User: The target's only phenylalanine sits at one end of a largely hydrophobic site. How does this 66-residue minibinder cover that site?

Target, an Arc family DNA-binding protein from Morganellaceae: MAKKDVQLNIRMTQELKDRIEKSAKINNRTINAEAITLIEIALSGVAIPQNLVPDDLITQGIIDEEDRETLNNMLSELIQDQVSKFTEKAVDSLHKSIKTLSDNKTKL

Starting design: NNSPNSPGARARRRRLIYDIMDFLRDEFEEAVAEFEAAGATPREVREFLVSLTRILLRPIARALSQ

Co-folded model of the target and the binder:
């Protein structure tokens, strides 16, 4: 409360809570910190982008309308794949940094 | 046949789509590596890649359709 943070109360199944707690233990984090991390990862890839393909490619005959749908879906998947790989690397790097910090904390 | 639905026209458009995807995949990988170094969030990466696609798709498609 004192850090200008807001509180969000979320109800969930016991199964989901257990999965979050297990993930937090594996990652050596509080449940709150782990939940925030998982939500940020999920939000990065939730929406499928629309209207990526400009109309003039179709009116000029470069592609047709069916190709527009195909290309938009393929671009959306490419973007999601890149974001997912980025997120995995970011999580792995954070794990290593936290373990190093925890191991070396006694030096301060 | 030069109709929009001829087998030759469809094959050409499919090849164009794959060439676009190969080019953007390479550009995206390069951009993502820069975001890793900068400490960006996944949301920032996604928003940039969406914007980059919208800006570059027209000139790329025209260049590759020649």
């Amino acid at each position: 409360m004192a850090k200008k943070d807001v509180q969000l109360n979320i109800r969930m199944t016991q199964e989901l809570k257990d999965r979050i707690e297990k993930s937090a233990k594996i990652n050596n984090r509080t449940i709150n910190a782990e939940a925030i991390t998982l939500i940020e990862i999920a939000l990065s890839g939730v929406a499928i982008p629309q209207n990526l393909v400009p109309d003039d490619l179709i009116t000029q005959g470069i592609i047709d309308e069916e190709d527009r749908e195909t290309l938009n879906n393929m671009l959306s998947e490419l973007i999601q794949d890149q974001v997912s790989k980025f997120t995995e690397k970011a999580v792995d790097s954070l794990h290593k940094s936290i373990k190093t910090l925890s191991d070396n904390k006694t030096k301060l | 046949n030069n109709s929009p639905n001829s087998p030759g026209a469809r094959a050409r458009r499919r090849r164009l789509i794959y060439d676009i995807m190969d080019f953007l995949r390479d550009e995206f990988e390069e951009a993502v590596a820069e975001f890793e170094a900068a400490g960006a969030t996944p949301r920032e990466v996604r928003e940039f890649l969406v914007s980059l696609t919208r800006i570059l798709l027209r000139p790329i498609a025209r260049a590759l359709s020649q």

Advisor: Its two helices lie across the target's Leu71, Met74, Leu75, Leu78, Ile79 and Val83, reaching that phenylalanine, Phe86. At the other end, binder arginines pair with the target's Asp56, Asp64 and Asp67. All structures and binding effects here come from computation, not experiment.

User: What does P42Y do in the first trial?

Advisor: It is predicted to diminish binding. Pro42, in the binder's second helix, rests against the target's Ser44, Phe86 and Thr87, while tyrosine keeps only Phe86. The ring may be too bulky for this corner. The starting sequence remains the working design.

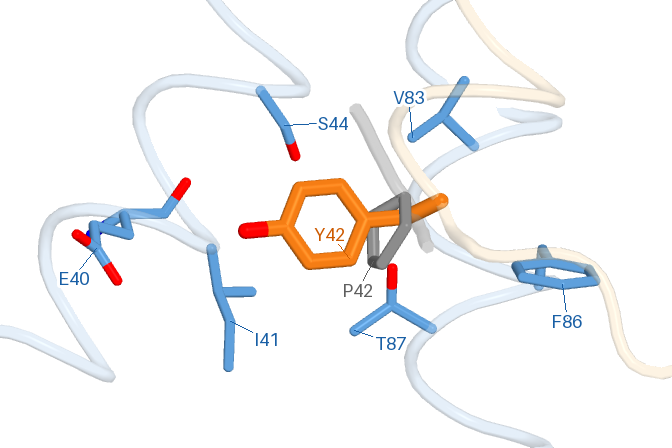
P42Y, with the old side chain gray, the new one orange, and target residues including Ser44, Phe86 and Thr87 blue. Only one of the repeated predictions is pictured each time, with dashes for its possible hydrogen bonds; the discussion ignores those that don't recur across predictions.

User: And R13Y/L24M/L49R?

Advisor: That variant is far inferior by the score. It removes Arg13's salt bridges to target Asp64 and Asp67, alters the marginal Leu24, and puts a charge where Leu49 meets target Ile79. Lost pairing or buried charge could be responsible, but no reliable pose emerges to tell.

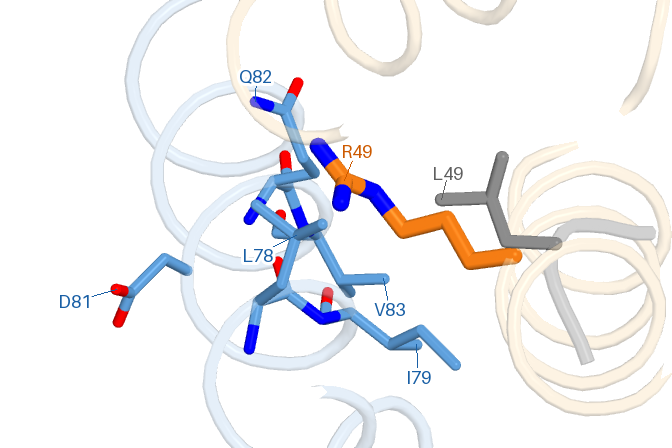
L49R, overlaid on the earlier pose, near target Leu78, Ile79 and Gln82.

User: How does R13A/I17E/M21I fare?

Advisor: Predicted binding is about unchanged. In the first helix, Ala13 gives up the salt bridges, Glu17 brings like charge near target Asp67, and Ile21 loses methionine's contact with target Leu78. The binder's Arg10 may compensate by pairing with target Asp64, Glu66 and Asp67.

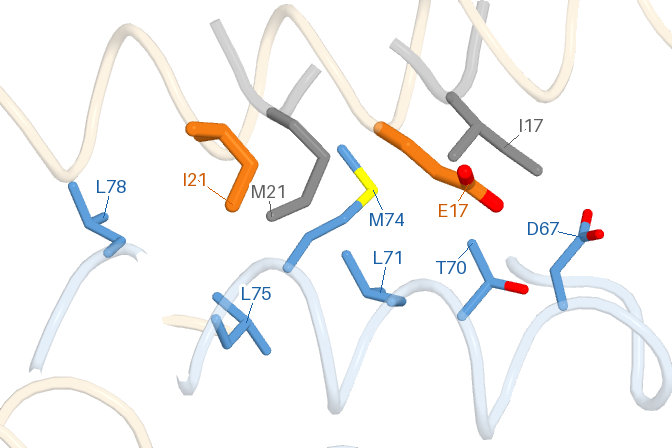
I17E and M21I beside target Asp67, Leu71, Met74 and Leu75.

User: What about I17F alone?

Advisor: It is level by the score. Phenylalanine keeps isoleucine's contacts with target Asp67 and Met74 and adds Ile63 and Leu71. Neighboring binder residues lose contacts, however, which may cancel the gain.

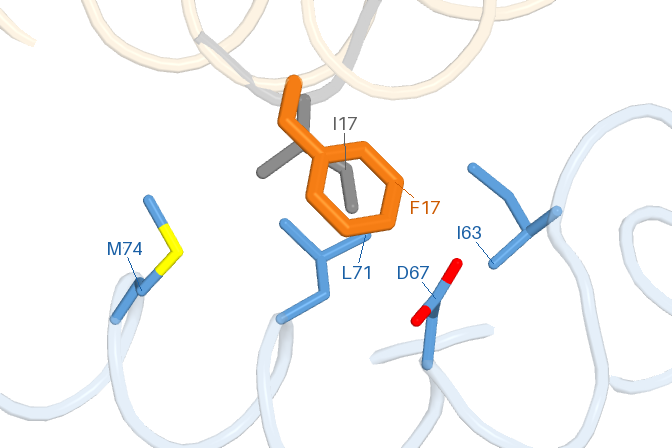
I17F among target Ile63, Asp67, Leu71 and Met74.

User: What happens with P42A?

Advisor: Predicted binding holds steady. Like tyrosine, alanine retains only target Phe86, which suggests that tyrosine's penalty comes from its size more than from losing proline's contacts.

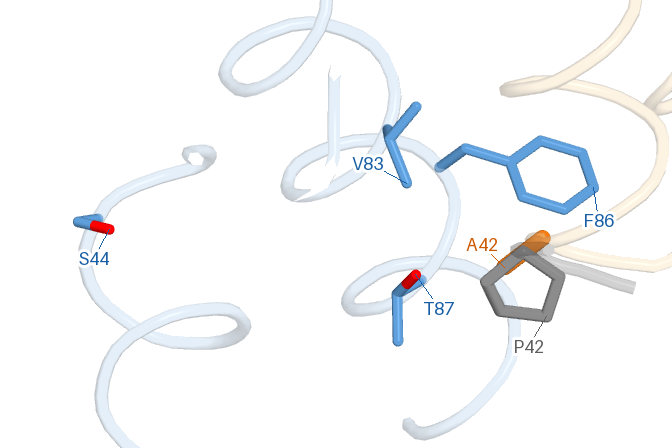
P42A near target Ser44, Val83, Phe86 and Thr87.

User: And R54L?

Advisor: The score hardly moves. Arg54, on the second helix, grazes the target's loop at Asn51 and Leu52. Leucine settles against Leu52, but the binder's Arg46 loses its hydrogen bond to the backbone of target Ser44, possibly an even trade.

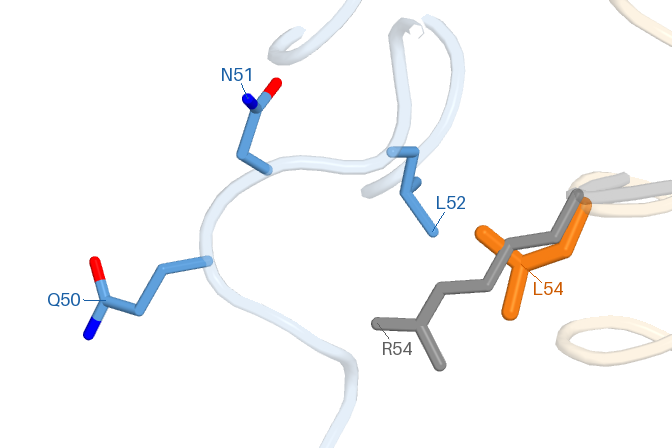
R54L beside target Gln50, Asn51 and Leu52.

User: What does V45L do?

Advisor: It is predicted to boost binding and enters the working design. On the second helix, Val45 touches only target Phe86, whereas the longer leucine reaches Val83 too, probably filling this hydrophobic patch more fully. The binder's Phe35 also takes over from Val32 against Phe86.

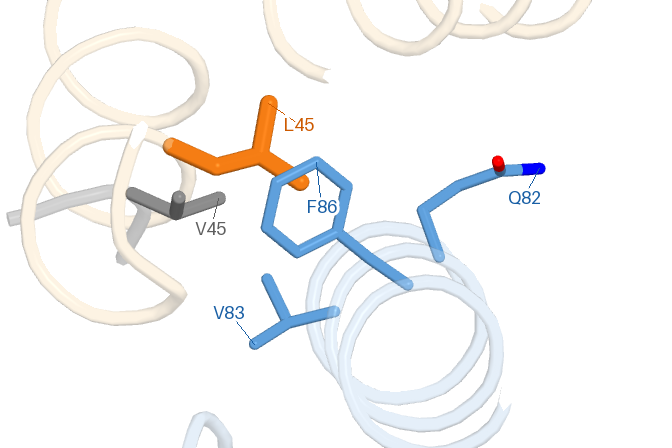
V45L with target Gln82, Val83 and Phe86.

User: On that background, how is M21W/R25W/T53V?

Advisor: Inferior by the score, so it is dropped. Met21 touches target Leu71, Met74, Leu75 and Leu78, while tryptophan keeps only Met74 and Leu78. Trp25 meets target Leu78 as arginine does, and Val53 loses target Leu75. Flexible methionine may fit better than a rigid ring, though this trial isolates no mutation.

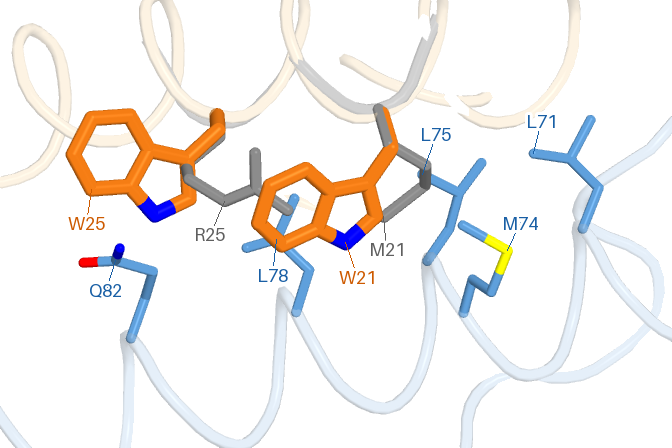
M21W and R25W along target Leu71, Met74, Leu75 and Leu78.

User: And L57F in the binder?

Advisor: The mutation is predicted to diminish binding. The ring keeps leucine's contacts with target Val53, Pro54 and Leu71 and adds the target's Leu57 and Leu75. Yet binder Ile20, Arg58 and Ala61 each lose packing, so its bulk may push neighbors away.

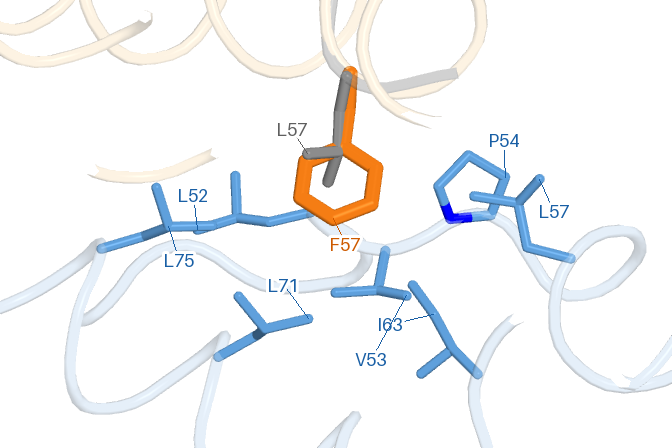
L57F among target Val53, Pro54, Leu57, Leu71 and Leu75.

User: What about T41Y?

Advisor: It ties with the working design by the score. In this binder loop, threonine and tyrosine alike only brush target Phe86, so the ring seems to have little to grip.

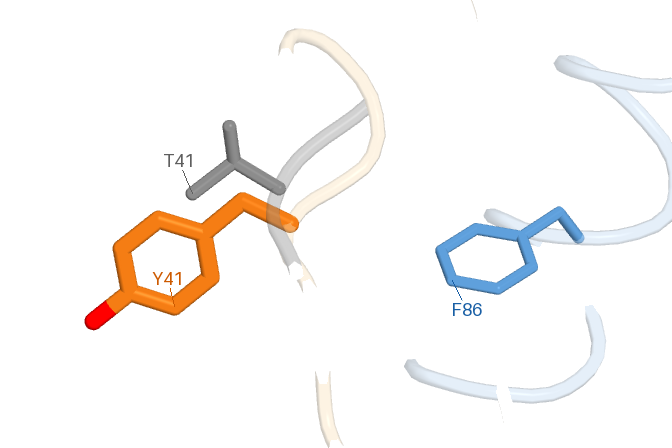
T41Y near target Phe86.

User: How does R58Y compare?

Advisor: Binding is predicted to stay much the same. The salt bridges from binder Arg58 and Arg62 to target Asp56 disappear, while tyrosine lies against the target's Asp56, Leu57, Gln60 and Ile62. Packing may substitute for charge pairing.

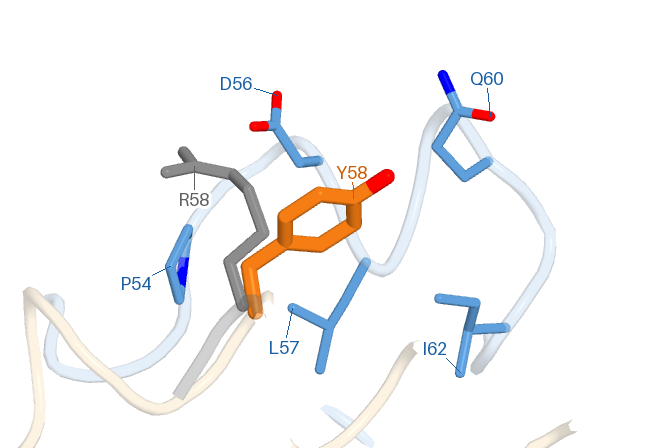
R58Y beside target Asp56, Leu57, Gln60 and Ile62.

User: And Y18W?

Advisor: It makes no real difference to the score. Tyr18, on the first helix, leans on target Met74, and tryptophan finds no lasting partner, so that contact appears dispensable.

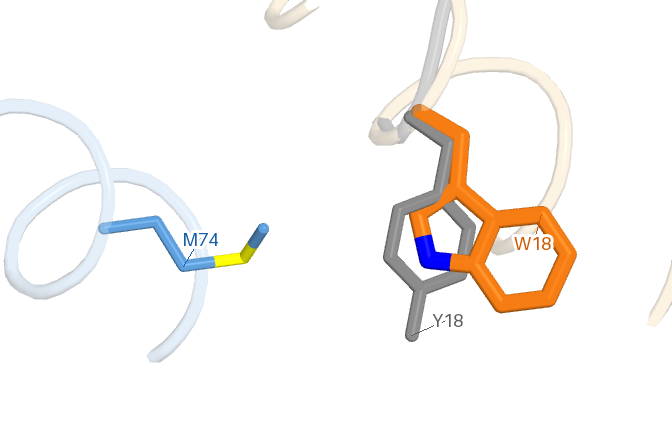
Y18W near target Met74.

User: What does R58S do?

Advisor: This too is neutral by the score. Serine hydrogen-bonds to target Asp56 in place of arginine's salt bridge and packing. Together with the tyrosine result, that suggests the position needs no positive charge.

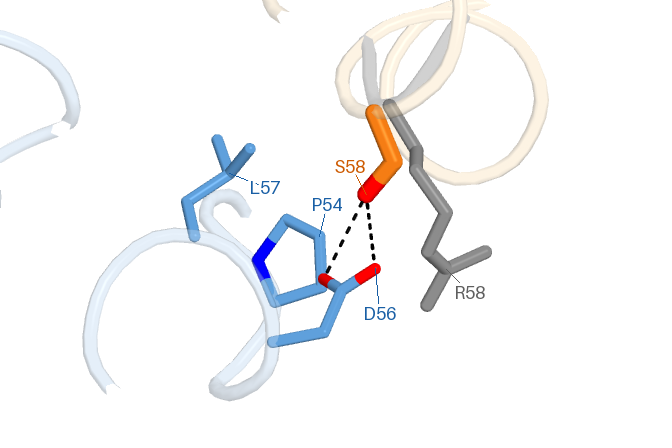
R58S with target Pro54, Asp56 and Leu57.

User: How about F48Y?

Advisor: It is superior by the score and joins Leu45 in the working design. Neither ring at this second-helix position makes a stable contact with the target, so the contacts do not explain why the added hydroxyl helps.

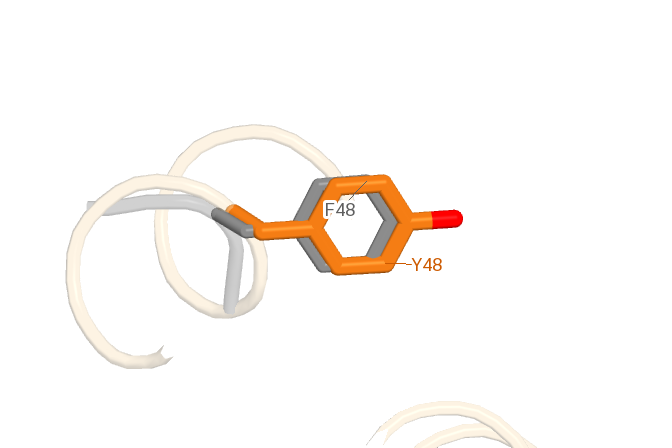
F48Y, with no target residue close enough to draw.

User: And I60V?

Advisor: Predicted binding is essentially unaffected. Valine trims one carbon from a second-helix side chain that has no consistent target contact before or after.

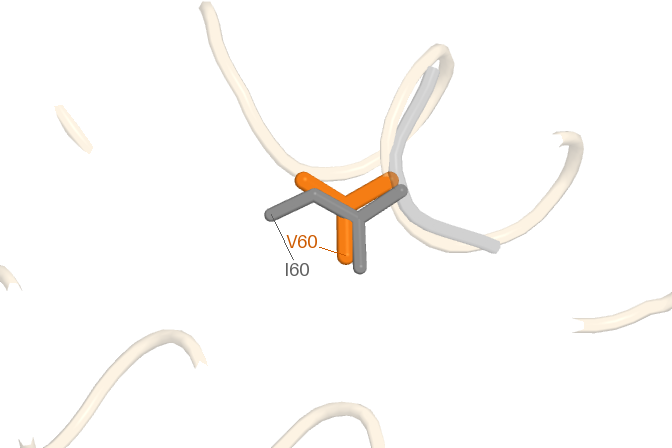
I60V, with no target residue within drawing range.

User: What happens with L45K?

Advisor: It is predicted to diminish binding sharply, so leucine stays. Leu45 sits against target Val83 and Phe86, whereas lysine only skims Val83, and binder Phe35 and Pro42 also come away from Phe86. A charge is costly to bury, which probably unsettles the whole patch.

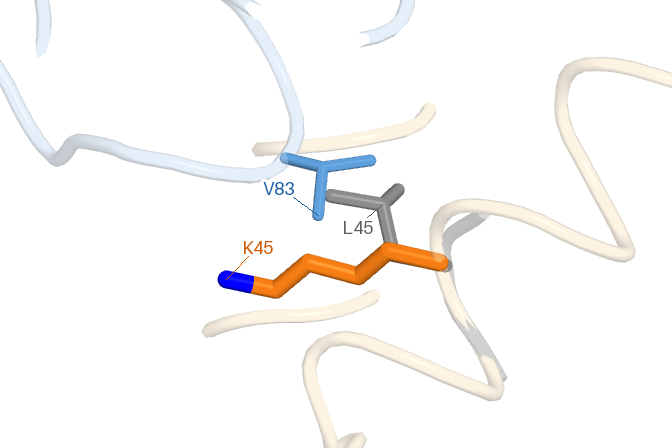
L45K near target Val83, with the old binder overlaid on the new pose.

User: And the charge reversal R43E?

Advisor: The score is about even. Arg43 scarcely reaches target Ser44, and glutamate scarcely reaches target Gly45. At this fringe, either charge can presumably remain in water.

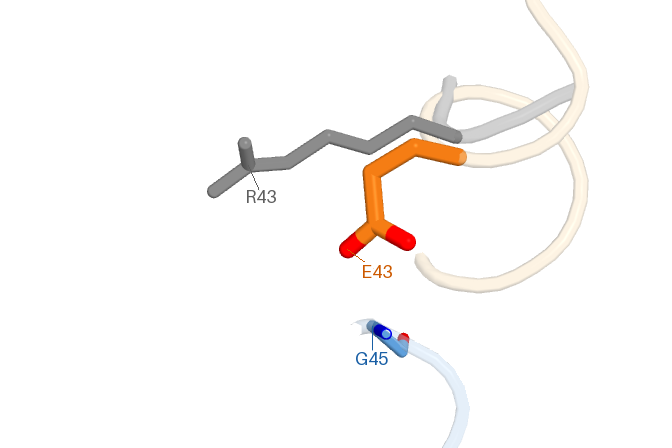
R43E near target Gly45.

User: How does I20F/V50R/L57Y do?

Advisor: By the score it is greatly inferior, and no dependable pose is found. It replaces aliphatic contacts: Ile20 with target Leu71, Val50 with target Pro49, and binder Leu57 with target Val53, Pro54 and Leu71. Tyr57 echoes the unfavorable L57F, but any of the mutations could contribute.

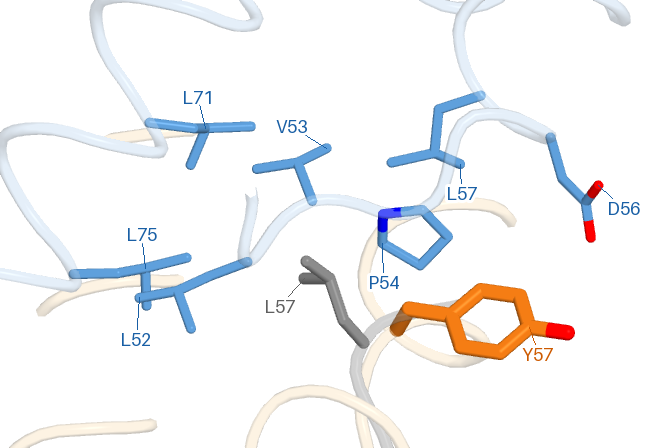
L57Y among target Val53, Pro54, Leu71 and Leu75.

User: What about A31P/P42A/R46A?

Advisor: The combination is predicted to boost binding and becomes the working design. Binder position 31 has no steady target contact either way. Ala42 loosens proline's contacts with target Phe86 and Thr87, and Ala46 keeps target Val46 but loses Val83. Binder Leu49 gains target Gln82 as other contacts lapse. Smaller side chains may let the helix settle differently, but the contacts give no clear explanation. P42A alone is neutral on the starting design, and no single mutation can take the credit.

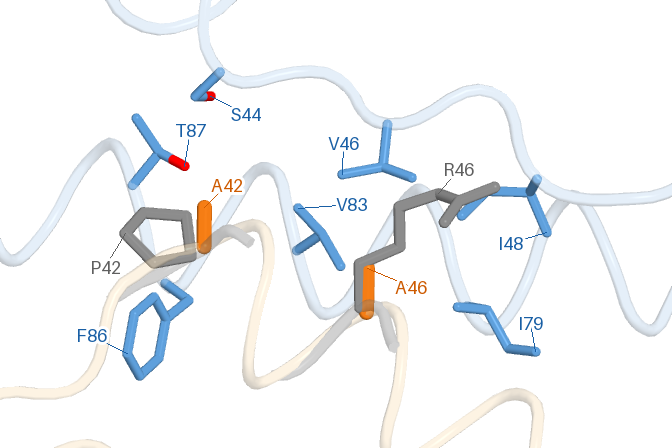
R46A and P42A near target Ser44, Val46, Val83 and Phe86.

User: Which design is best overall?

Advisor: The one carrying A31P/P42A/V45L/R46A/F48Y. It is far superior to the start by the score, and its interface is predicted with confidence.

Final design: NNSPNSPGARARRRRLIYDIMDFLRDEFEEPVAEFEAAGATARELAEYLVSLTRILLRPIARALSQ

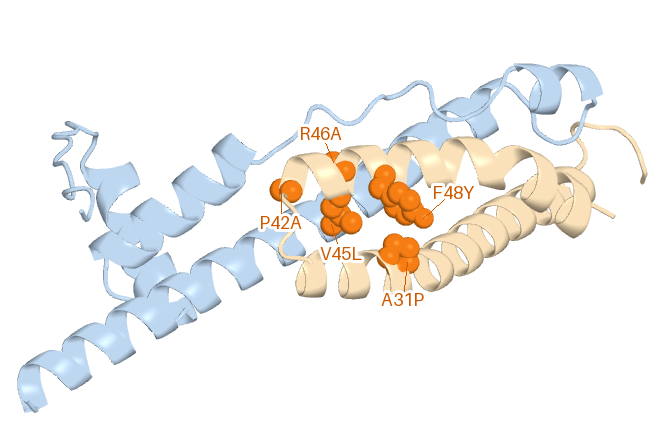
The whole final complex, with the target pale blue, the binder pale orange, and side chains that differ from the start as orange spheres.

User: What does this target want from a binder?

Advisor: The predictions favor a hydrophobic face with well-fitted side chains. The clearest case is binder position 45, where leucine against target Val83 and Phe86 outranks valine and far outranks lysine. Binder Ile20, Met21, Phe28, Leu49 and Leu57 cover the target's nonpolar stretch from Leu71 to Ile79, and Val50 meets target Pro49. Of these, only position 57 is varied alone, and there leucine is preferred to phenylalanine.

At the acidic end, binder Arg13, Arg58 and Arg62 supply salt bridges, though Arg58 is replaceable and a variant lacking Arg13 holds level. The predictions also favor Tyr48 and, as a set, Pro31 with alanines at 42 and 46, for reasons the contacts leave open. They disfavor lysine at 45, aromatic bulk at 42 or 57 and, less certainly, tryptophan at 21 or arginine at 49 or 50.